Side-chain choices for a nanobody against 3-hydroxyacyl-CoA dehydrogenase

This site on a Microbacteriaceae 3-hydroxyacyl-CoA dehydrogenase poses a mixed chemical problem. Its strands display hydrophobic side chains beside charged ones, flanked by loops and the chain ends. A binder has to cover the greasy surface without stranding polar groups away from water.

Target sequence: MVPHFESAQPAEPFHDHVPFDRDDFFGPQPAGRAELPDPMPVLRNLAHCVVEALAGARELEQLARWVTDDVYRGLEKRVALAARARRVRGARPQRPVFAIGTIRASEPADGVVEAVVLVHQRPRTRAIVIRLEGFDARWRASVLGVL

Starting nanobody: EVQLVESGGGLVQPGGSLRLSCAASGRILLILGMAWYRQAPGKGRELVAGIDLDGITDYADSVKGRFTISRDNAKNTLYLQMNSLRPEDTAVYYCVARAVTAGSRGRPMRVGADYWGQGTLVTVSS

Structure prediction before any mutation:
């Protein structure tokens, strides 16, 4: 099905400024790329786990350390919606069949990676979009979208 | 931050052919889909043809069998081959893309925004 195109409103979450946040300022601090592990396994694993969580085959709490609170709350809503859709059609959670495909990534700043992870899940290809930010020598997703 | 540049429009006689191109540029991580819309004088904008991430196409009934949409993913370029053109095909043709674009340090990536070109005029007239 060809996407319906019209004048877009900004997609959630979209922010064009960063207000002062005590937890952000006094909490874990941004880390540079040299202090961070290879982001590609993180992107692949996170996308894999998200697909499983949406299918009801993985507990979402297992992703909590890899994502910000805002991303986690968004995923909770998406997982709940998927579970409701399954109940409406009389389906049960099942381990999904899919393959992680191409990952296209950009490093817009030191310690920041933005990527698209293609997921081949018959009959369609889906995209998982991820912004990783380095904090205390590890990556966390500050944006995550399932397209 | 994504620019779409259409080309290939012009004046053509009924029964003729034209090939439209739309080159997408910018900080693009993924194009989710692209389409051609057209707007005739005094009328609303209507879908002509579209193609999604999986390469599945859709066409307006009025152009089926005459128009072919295609794309080159490596070049982020969309094409519309228009054959057997009719006077009622006269319109400004617009390219549209839905894309994921990279952000910056302080502004995160944009997900699923739609970008429109300026349009290219096609006139089918004797």
């Amino acid at each position: 099905m060809v996407p319906h195109f019209e004048s877009a409103q900004p997609a959630e979450p979209f922010h064009d400024h960063v207000p002062f946040d005590r937890d952000d300022f006094f909490g874990p601090q941004p880390a540079g790329r040299a202090e961070l592990p290879d982001p590609m396994p993180v992107l692949r694993n996170l996308a894999h786990c998200v697909v499983e969580a949406l299918a009801g085959a993985r507990e979402l709490e297992q992703l909590a350390r890899w994502v910000t609170d805002d991303v986690y709350r968004g995923l909770e809503k998406r997982v709940a919606l998927a579970a409701r859709a399954r109940r409406v059609r009389g389906a049960r959670p099942q381990r999904p069949v899919f393959a992680i495909g191409t990952i296209r990534a950009s490093e817009p700043a030191d310690g920041v990676v933005e990527a698209v992870v293609l997921v081949h899940q018959r009959p369609r290809t889906r995209a998982i979009v991820i912004r990783l930010e380095g904090f205390d020598a590890r990556w966390r997703a500050s944006v995550l979208g399932v397209l | 931050e994504v620019q779409l540049v259409e080309s290939g429009g012009g004046l053509v006689q009924p029964g003729g052919s034209l090939r439209l191109s739309c080159a997408a540029s910018g900080r693009i991580l993924l194009i989710l889909g692209m389409a051609w819309y057209r707007q005739a004088p005094g009328k609303g904008r209507e879908l002509v043809a579209g193609i999604d991430l999986d390469g599945i196409t859709d066409y307006a009934d009025s152009v089926k069998g005459r128009f072919t949409i295609s794309r080159d993913n490596a070049k982020n370029t969309l094409y519309l081959q228009m054959n057997s053109l009719r006077p009622e095909d006269t319109a400004v043709y617009y390219c549209v893309a839905r894309a994921v674009t990279a952000g910056s340090r302080g502004r995160p990536m944009r997900v699923g925004a739609d970008y429109w070109g300026q349009g290219t005029l096609v006139t089918v007239s004797s």

All structures and binding outcomes here are computed predictions, not measurements. Numbering is sequential along each chain, with no antibody scheme, and residues are the binder's unless assigned to the target. Each variant is made from and compared with the current lead, initially the starting nanobody.

1. Q: Does L32P/R98G/R105G reduce affinity for the target? A: Yes, predicted affinity falls sharply. Beforehand, L32 in CDR1 rests on target L147, while in CDR3, R98 engages target H4 and F5, and R105 meets target A109 and R131. The variant has no reliable pose. Proline may distort one loop and the glycines loosen the other, but their effects cannot be separated here.

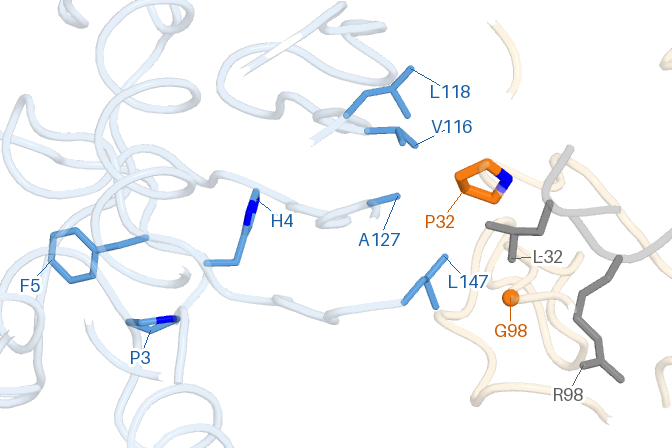
L32P and R98G near target H4, F5 and L147, with old side chains gray, new ones orange and target residues blue. In every panel, a dashed line is a polar contact in that particular model; the text follows the consensus of the predictions, so the two can differ.

2. Q: If I56D were built, would it bind better than the current lead? A: Most likely, yes, by prediction, and it becomes the current lead. In CDR2, I56 grazes target M1, V2 and R124; aspartate grazes only the first two. Nearby D52 gains packing and a hydrogen bond with target M1, while S104 and R105 lose contacts. The benefit may be indirect, through how CDR2 settles.

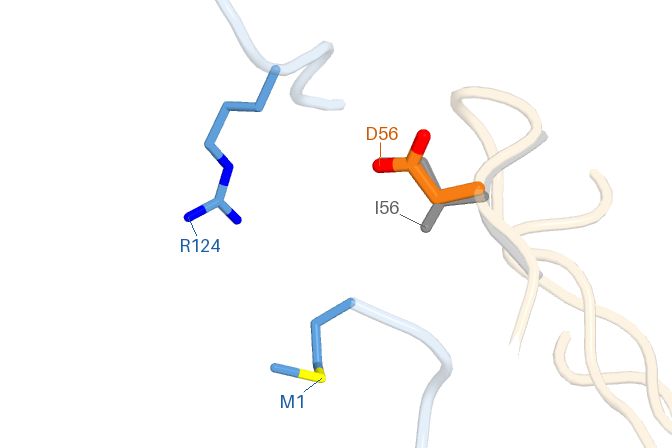
I56D beside target M1 and R124.

3. Q: Any binding penalty from L53N/R110F/D114I? A: Yes, a large predicted penalty. Position 53 in CDR2 lets go of target T125, and position 114 in CDR3 leaves target F5. The unedited R98 also loses target H4 and F5. Position 110 has no stable contact either way. A weaker hold around the target's F5 ring is a plausible cause, though no edit is isolated.

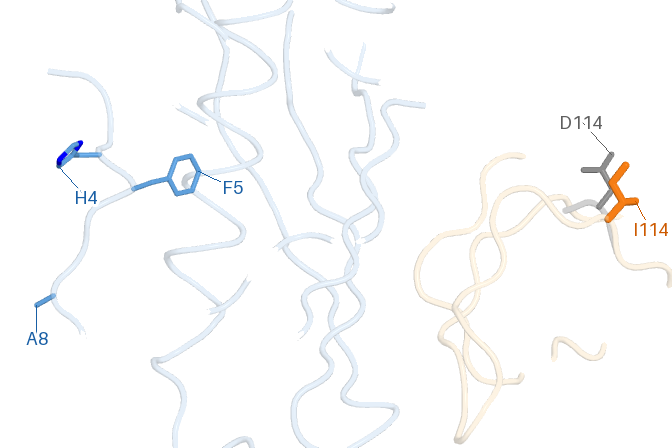
D114I with target H4, F5 and A8.

4. Q: Quick check on V111I: gain, loss, or wash? A: A predicted gain, and the edit is carried forward. Both side chains at this CDR3 position lie against target V129 and L147. Contact with target F14 disappears, while M109 picks up target R131. Isoleucine's extra carbon probably fills this hydrophobic patch more snugly.

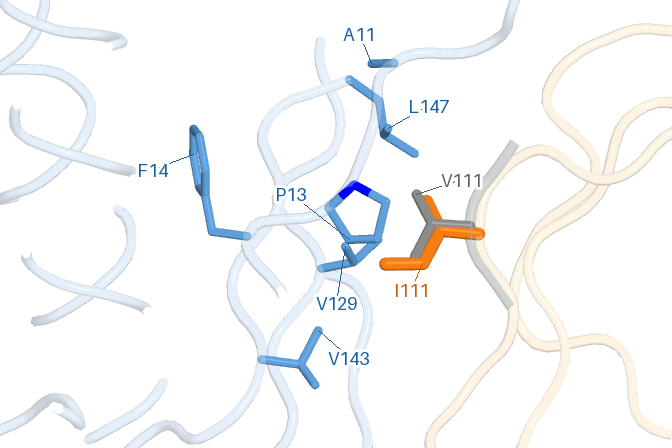
V111I among target F14, V129, V143 and L147.

5. Q: Which label fits L29V: beneficial, detrimental, or neutral? A: Strongly detrimental, as modelled. L29 in CDR1 spans target A105, E114 and V116, but valine reaches only the last. L30 also loses target L118 and V100 loses target V116, although binder P108 gains target V143. The shorter side chain seems unable to seat the loop across these strands.

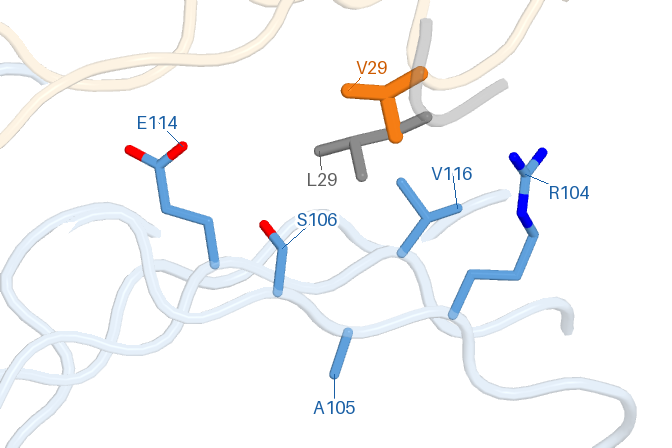
L29V facing target A105, E114 and V116.

6. Q: Does G33P/S104T/R107G weaken binding? A: Yes, greatly, in the prediction. Position 33 in CDR1 loses its light touch on target P3 and F5. In CDR3, position 104 loses its backbone hydrogen bond to target R131, and position 107 goes from skimming target E114 and R131 to skimming target F14. The pose shifts, perhaps because proline and glycine change which loop shapes are accessible.

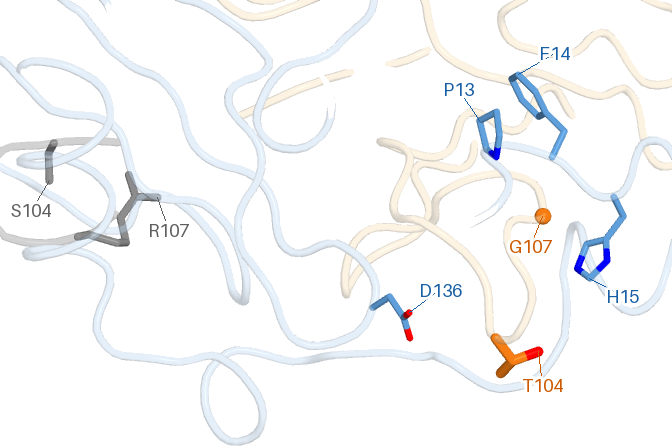
R107G and S104T near target P13, F14 and H15, with the old binder laid onto the new pose.

7. Q: Would A97R/S104D/I111F, once made, outbind the current lead? A: Probably not; it is predicted to fall far short. The nanobody adopts a different pose. Position 97 trades a brush with target F5 for a salt bridge to target E114, and position 104 trades target R131 for a salt bridge to target R140, but each also lands near a like charge. F111 leaves target V129 and L147 for a patch around target F135. These new CDR3 contacts apparently cannot replace the original fit.

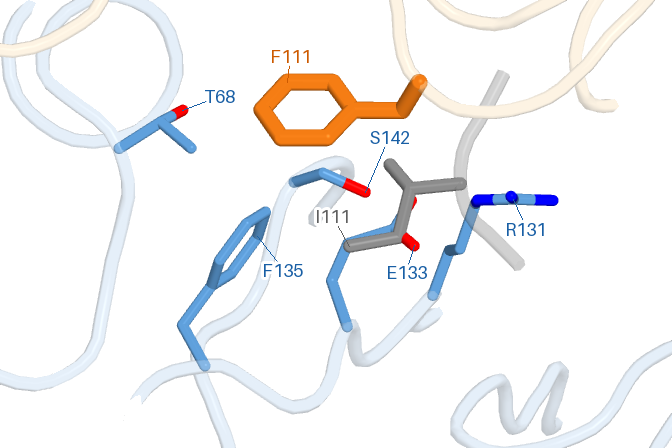
I111F near target T68, E133, F135 and S142, with the old binder laid onto the new pose.

8. Q: Is there a binding cost to R105G? A: None is predicted, and no bonus either, so the current lead stays. Glycine gives up packing on target A109 and a backbone hydrogen bond to target R131, while R27 gains a hydrogen bond to target S106. R105 looks dispensable, which points to L32P or R98G in variant 1, although the background differs.

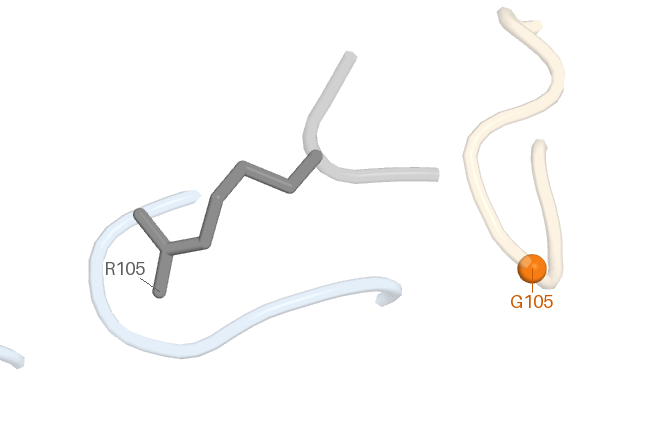
R105G, with the old binder laid onto the new pose and no target residue near enough to draw.

9. Q: Is D52N a gain, a loss, or a wash? A: A computed wash, and it is not kept. D52 in CDR2 packs against target M1 and V2 and hydrogen-bonds to their backbone; asparagine holds only target M1. Elsewhere, R27 gains target S106 and M109 loses some contacts. Since a neutral amide of similar size serves about as well, the charge seems unnecessary.

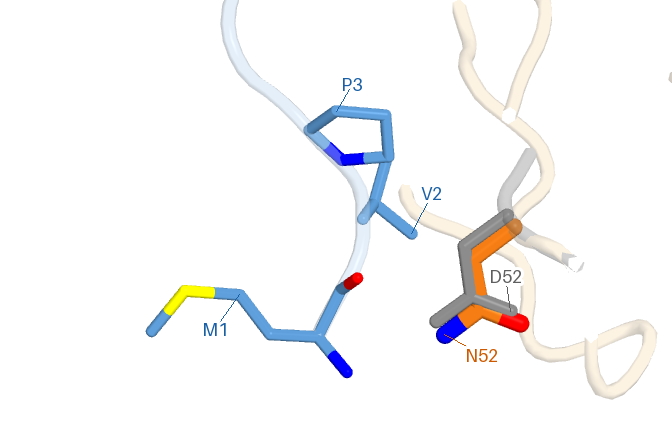
D52N beside target M1, V2 and P3.

10. Q: Is L32F/D52F/G112M best called beneficial, detrimental, or neutral? A: Detrimental, by a wide predicted margin. F32 only skims target L147, where leucine sits firmly, and M112 in CDR3 now packs there. F52 loses target M1 and V2, and its CDR2 neighbours lose packing on target R124 and T125. The aromatic rings may be too bulky, but no single edit can be blamed.

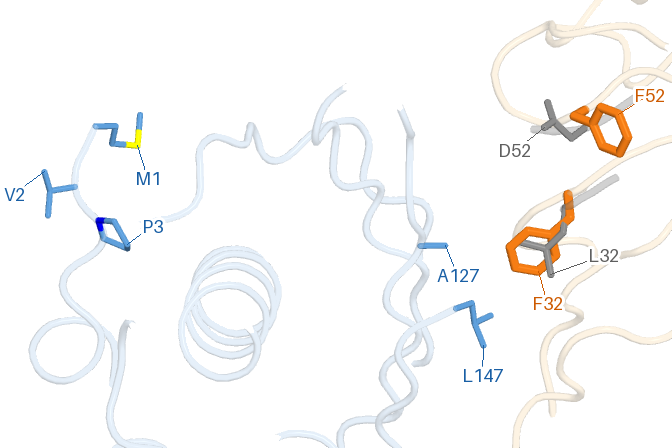
D52F and L32F with target M1, V2 and L147.

11. Q: Does D52Y lower affinity? A: Yes, it lowers predicted affinity. Tyrosine keeps none of aspartate's hold on target M1 and V2, and D54 loses packing and a hydrogen bond at target T125. Read alongside the asparagine and phenylalanine variants, this suggests that position 52 suits a compact polar group able to approach the target's backbone.

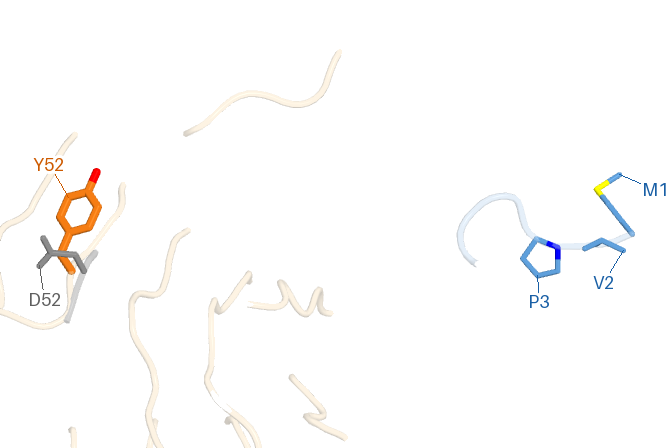
D52Y next to target M1, V2 and P3.

12. Q: Assuming D54P/R107F/M109F were built, would it beat the current lead? A: Probably not; its expected binding is far weaker. In the current lead, D54 in CDR2 hydrogen-bonds to target T125, M109 in CDR3 lies across target E114, V129 and R131, and R107 makes only glancing contact. Proline removes a polar side chain and phenylalanine is less pliable than methionine, but with no trustworthy pose the cause remains uncertain.

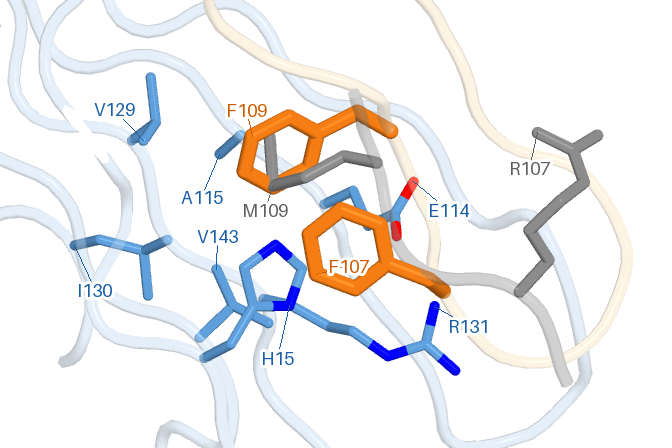
M109F and R107F near target E114, V129 and R131, with the variant laid onto the earlier design's pose.

13. Q: Any penalty from L30V/T101V/R105P? A: None; it is a predicted bonus, and all three edits enter the current lead. V30 in CDR1 keeps target V116 but drops target L118. In CDR3, position 101 has no lasting contact either way, and P105 exchanges target A109 and R131 for a light touch on target P108. R27 gains target S106 and L29 gains target R104, while M109 loses some contacts. Proline may steady the loop, but the contacts do not clearly explain the improvement.

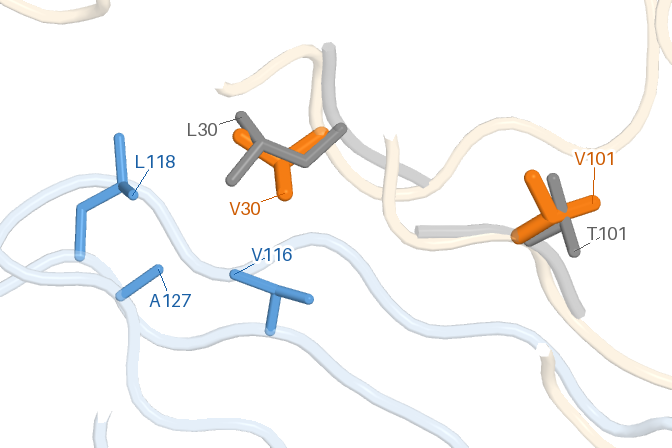
L30V and T101V with target V116, L118 and A127.

14. Q: Quick check on A97I: gain, loss, or wash? A: A modelled loss. A97, at the base of CDR3, just brushes target F5. Isoleucine makes no stable contact, and the pose shifts. A larger residue may disturb the loop's footing, which would also fit the variant containing A97R.

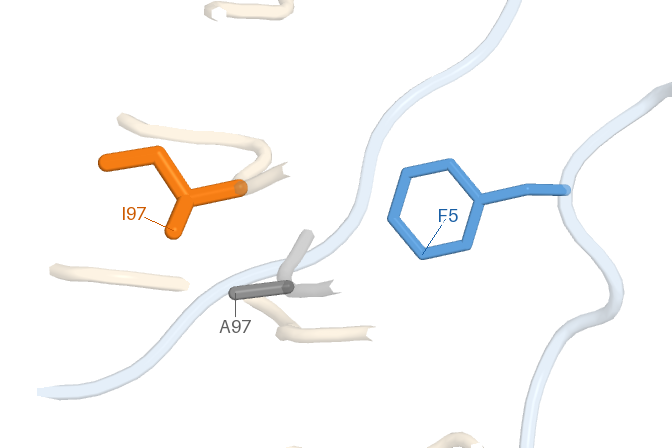
A97I near target F5.

15. Q: Which describes L53T/D54R/R98H: beneficial, detrimental, or neutral? A: Severely detrimental, in the prediction. T53 scarcely reaches target T125, against which leucine packs, and H98 loses target F5. R54 forfeits aspartate's hydrogen bonds to target T125 and puts a positive charge beside target R124. Repulsion probably contributes, though its share is unknown.

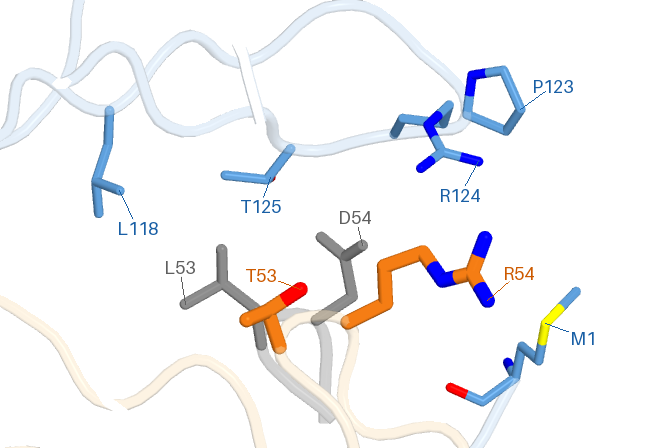
D54R and L53T facing target P123, R124 and T125.

16. Q: Does M34L/P105V/M109K reduce affinity? A: Yes, computed affinity drops steeply. Position 34 in CDR1 still grazes target F5, and position 105 moves its faint contact from target P108 to target R131. K109 loses methionine's packing on target E114 and V129, and R27 and L32 lose contacts too. Burying lysine's charge against a valine would be costly, a plausible explanation that this combination does not isolate.

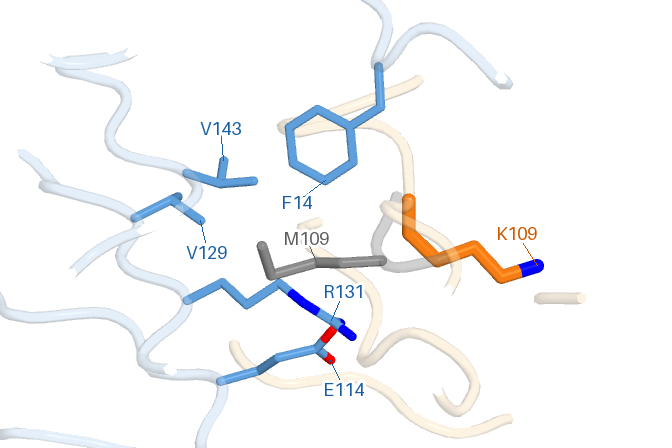
M109K with target E114, V129, R131 and V143.

17. Q: If built, would L29I/M34W/I51M bind better than the current lead? A: Probably not; they are predicted to be about even, and the edits are not kept. I29 loses target A105 but retains target R104, E114, A115 and V116. Positions 34 and 51 only brush the target's N-terminal segment before and after, and R27 loses target S106. Isoleucine appears to supply the reach that valine lacks at position 29.

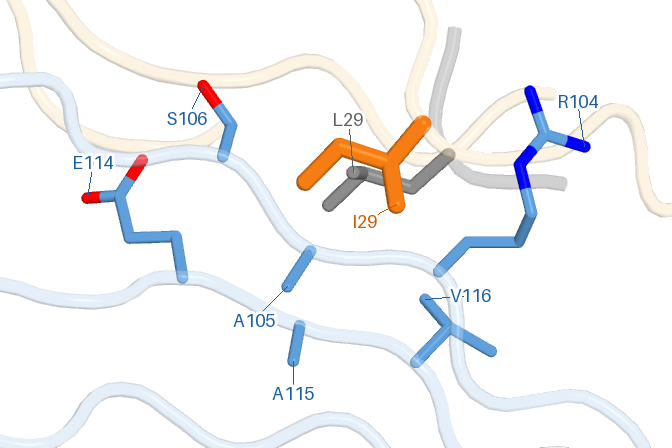
L29I against target R104, A105, E114, A115 and V116.

The best design overall is variant 13, which carries L30V/I56D/T101V/R105P/V111I and is predicted to bind far better than the start.

Final sequence: EVQLVESGGGLVQPGGSLRLSCAASGRILVILGMAWYRQAPGKGRELVAGIDLDGDTDYADSVKGRFTISRDNAKNTLYLQMNSLRPEDTAVYYCVARAVVAGSPGRPMRIGADYWGQGTLVTVSS

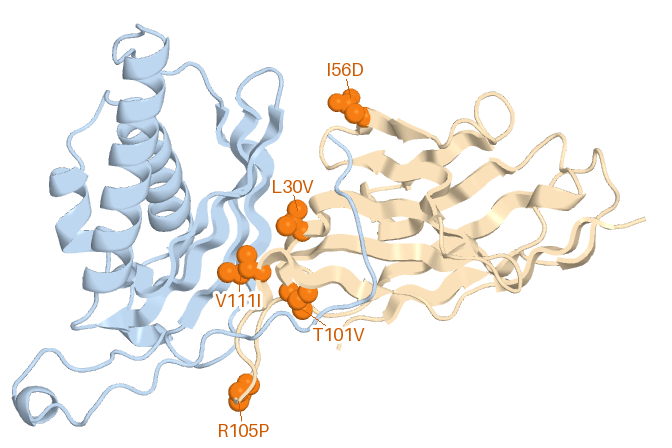
The whole final complex, with the target pale blue, the binder pale orange and side chains that differ from the start as orange spheres.

For this target, the predictions favor well-sized aliphatic side chains over the strands. They prefer leucine, or perhaps isoleucine, at binder position 29 across target E114 and V116, and isoleucine at 111 against target V129 and L147. V30, L32, V100 and M109 extend that cover. The target's F5 ring is gathered in by A35, Y37, V96, R98 and D114, with a small residue preferred at 97.

In CDR2 they favor a compact polar residue at 52, either aspartate or asparagine, for the target's N-terminal backbone. They also favor aspartate over isoleucine at 56, and keeping L53 and D54 beside target R124 and T125. In CDR3, position 105 can do without arginine.

The clearest things to avoid are shortening 29 to valine, putting an aromatic ring at 52 and enlarging 97. On the weaker evidence of combined edits, the predictions also disfavor positive charge at 54 or 109, proline at 32, 33 or 54, and replacing the residues that surround target F5.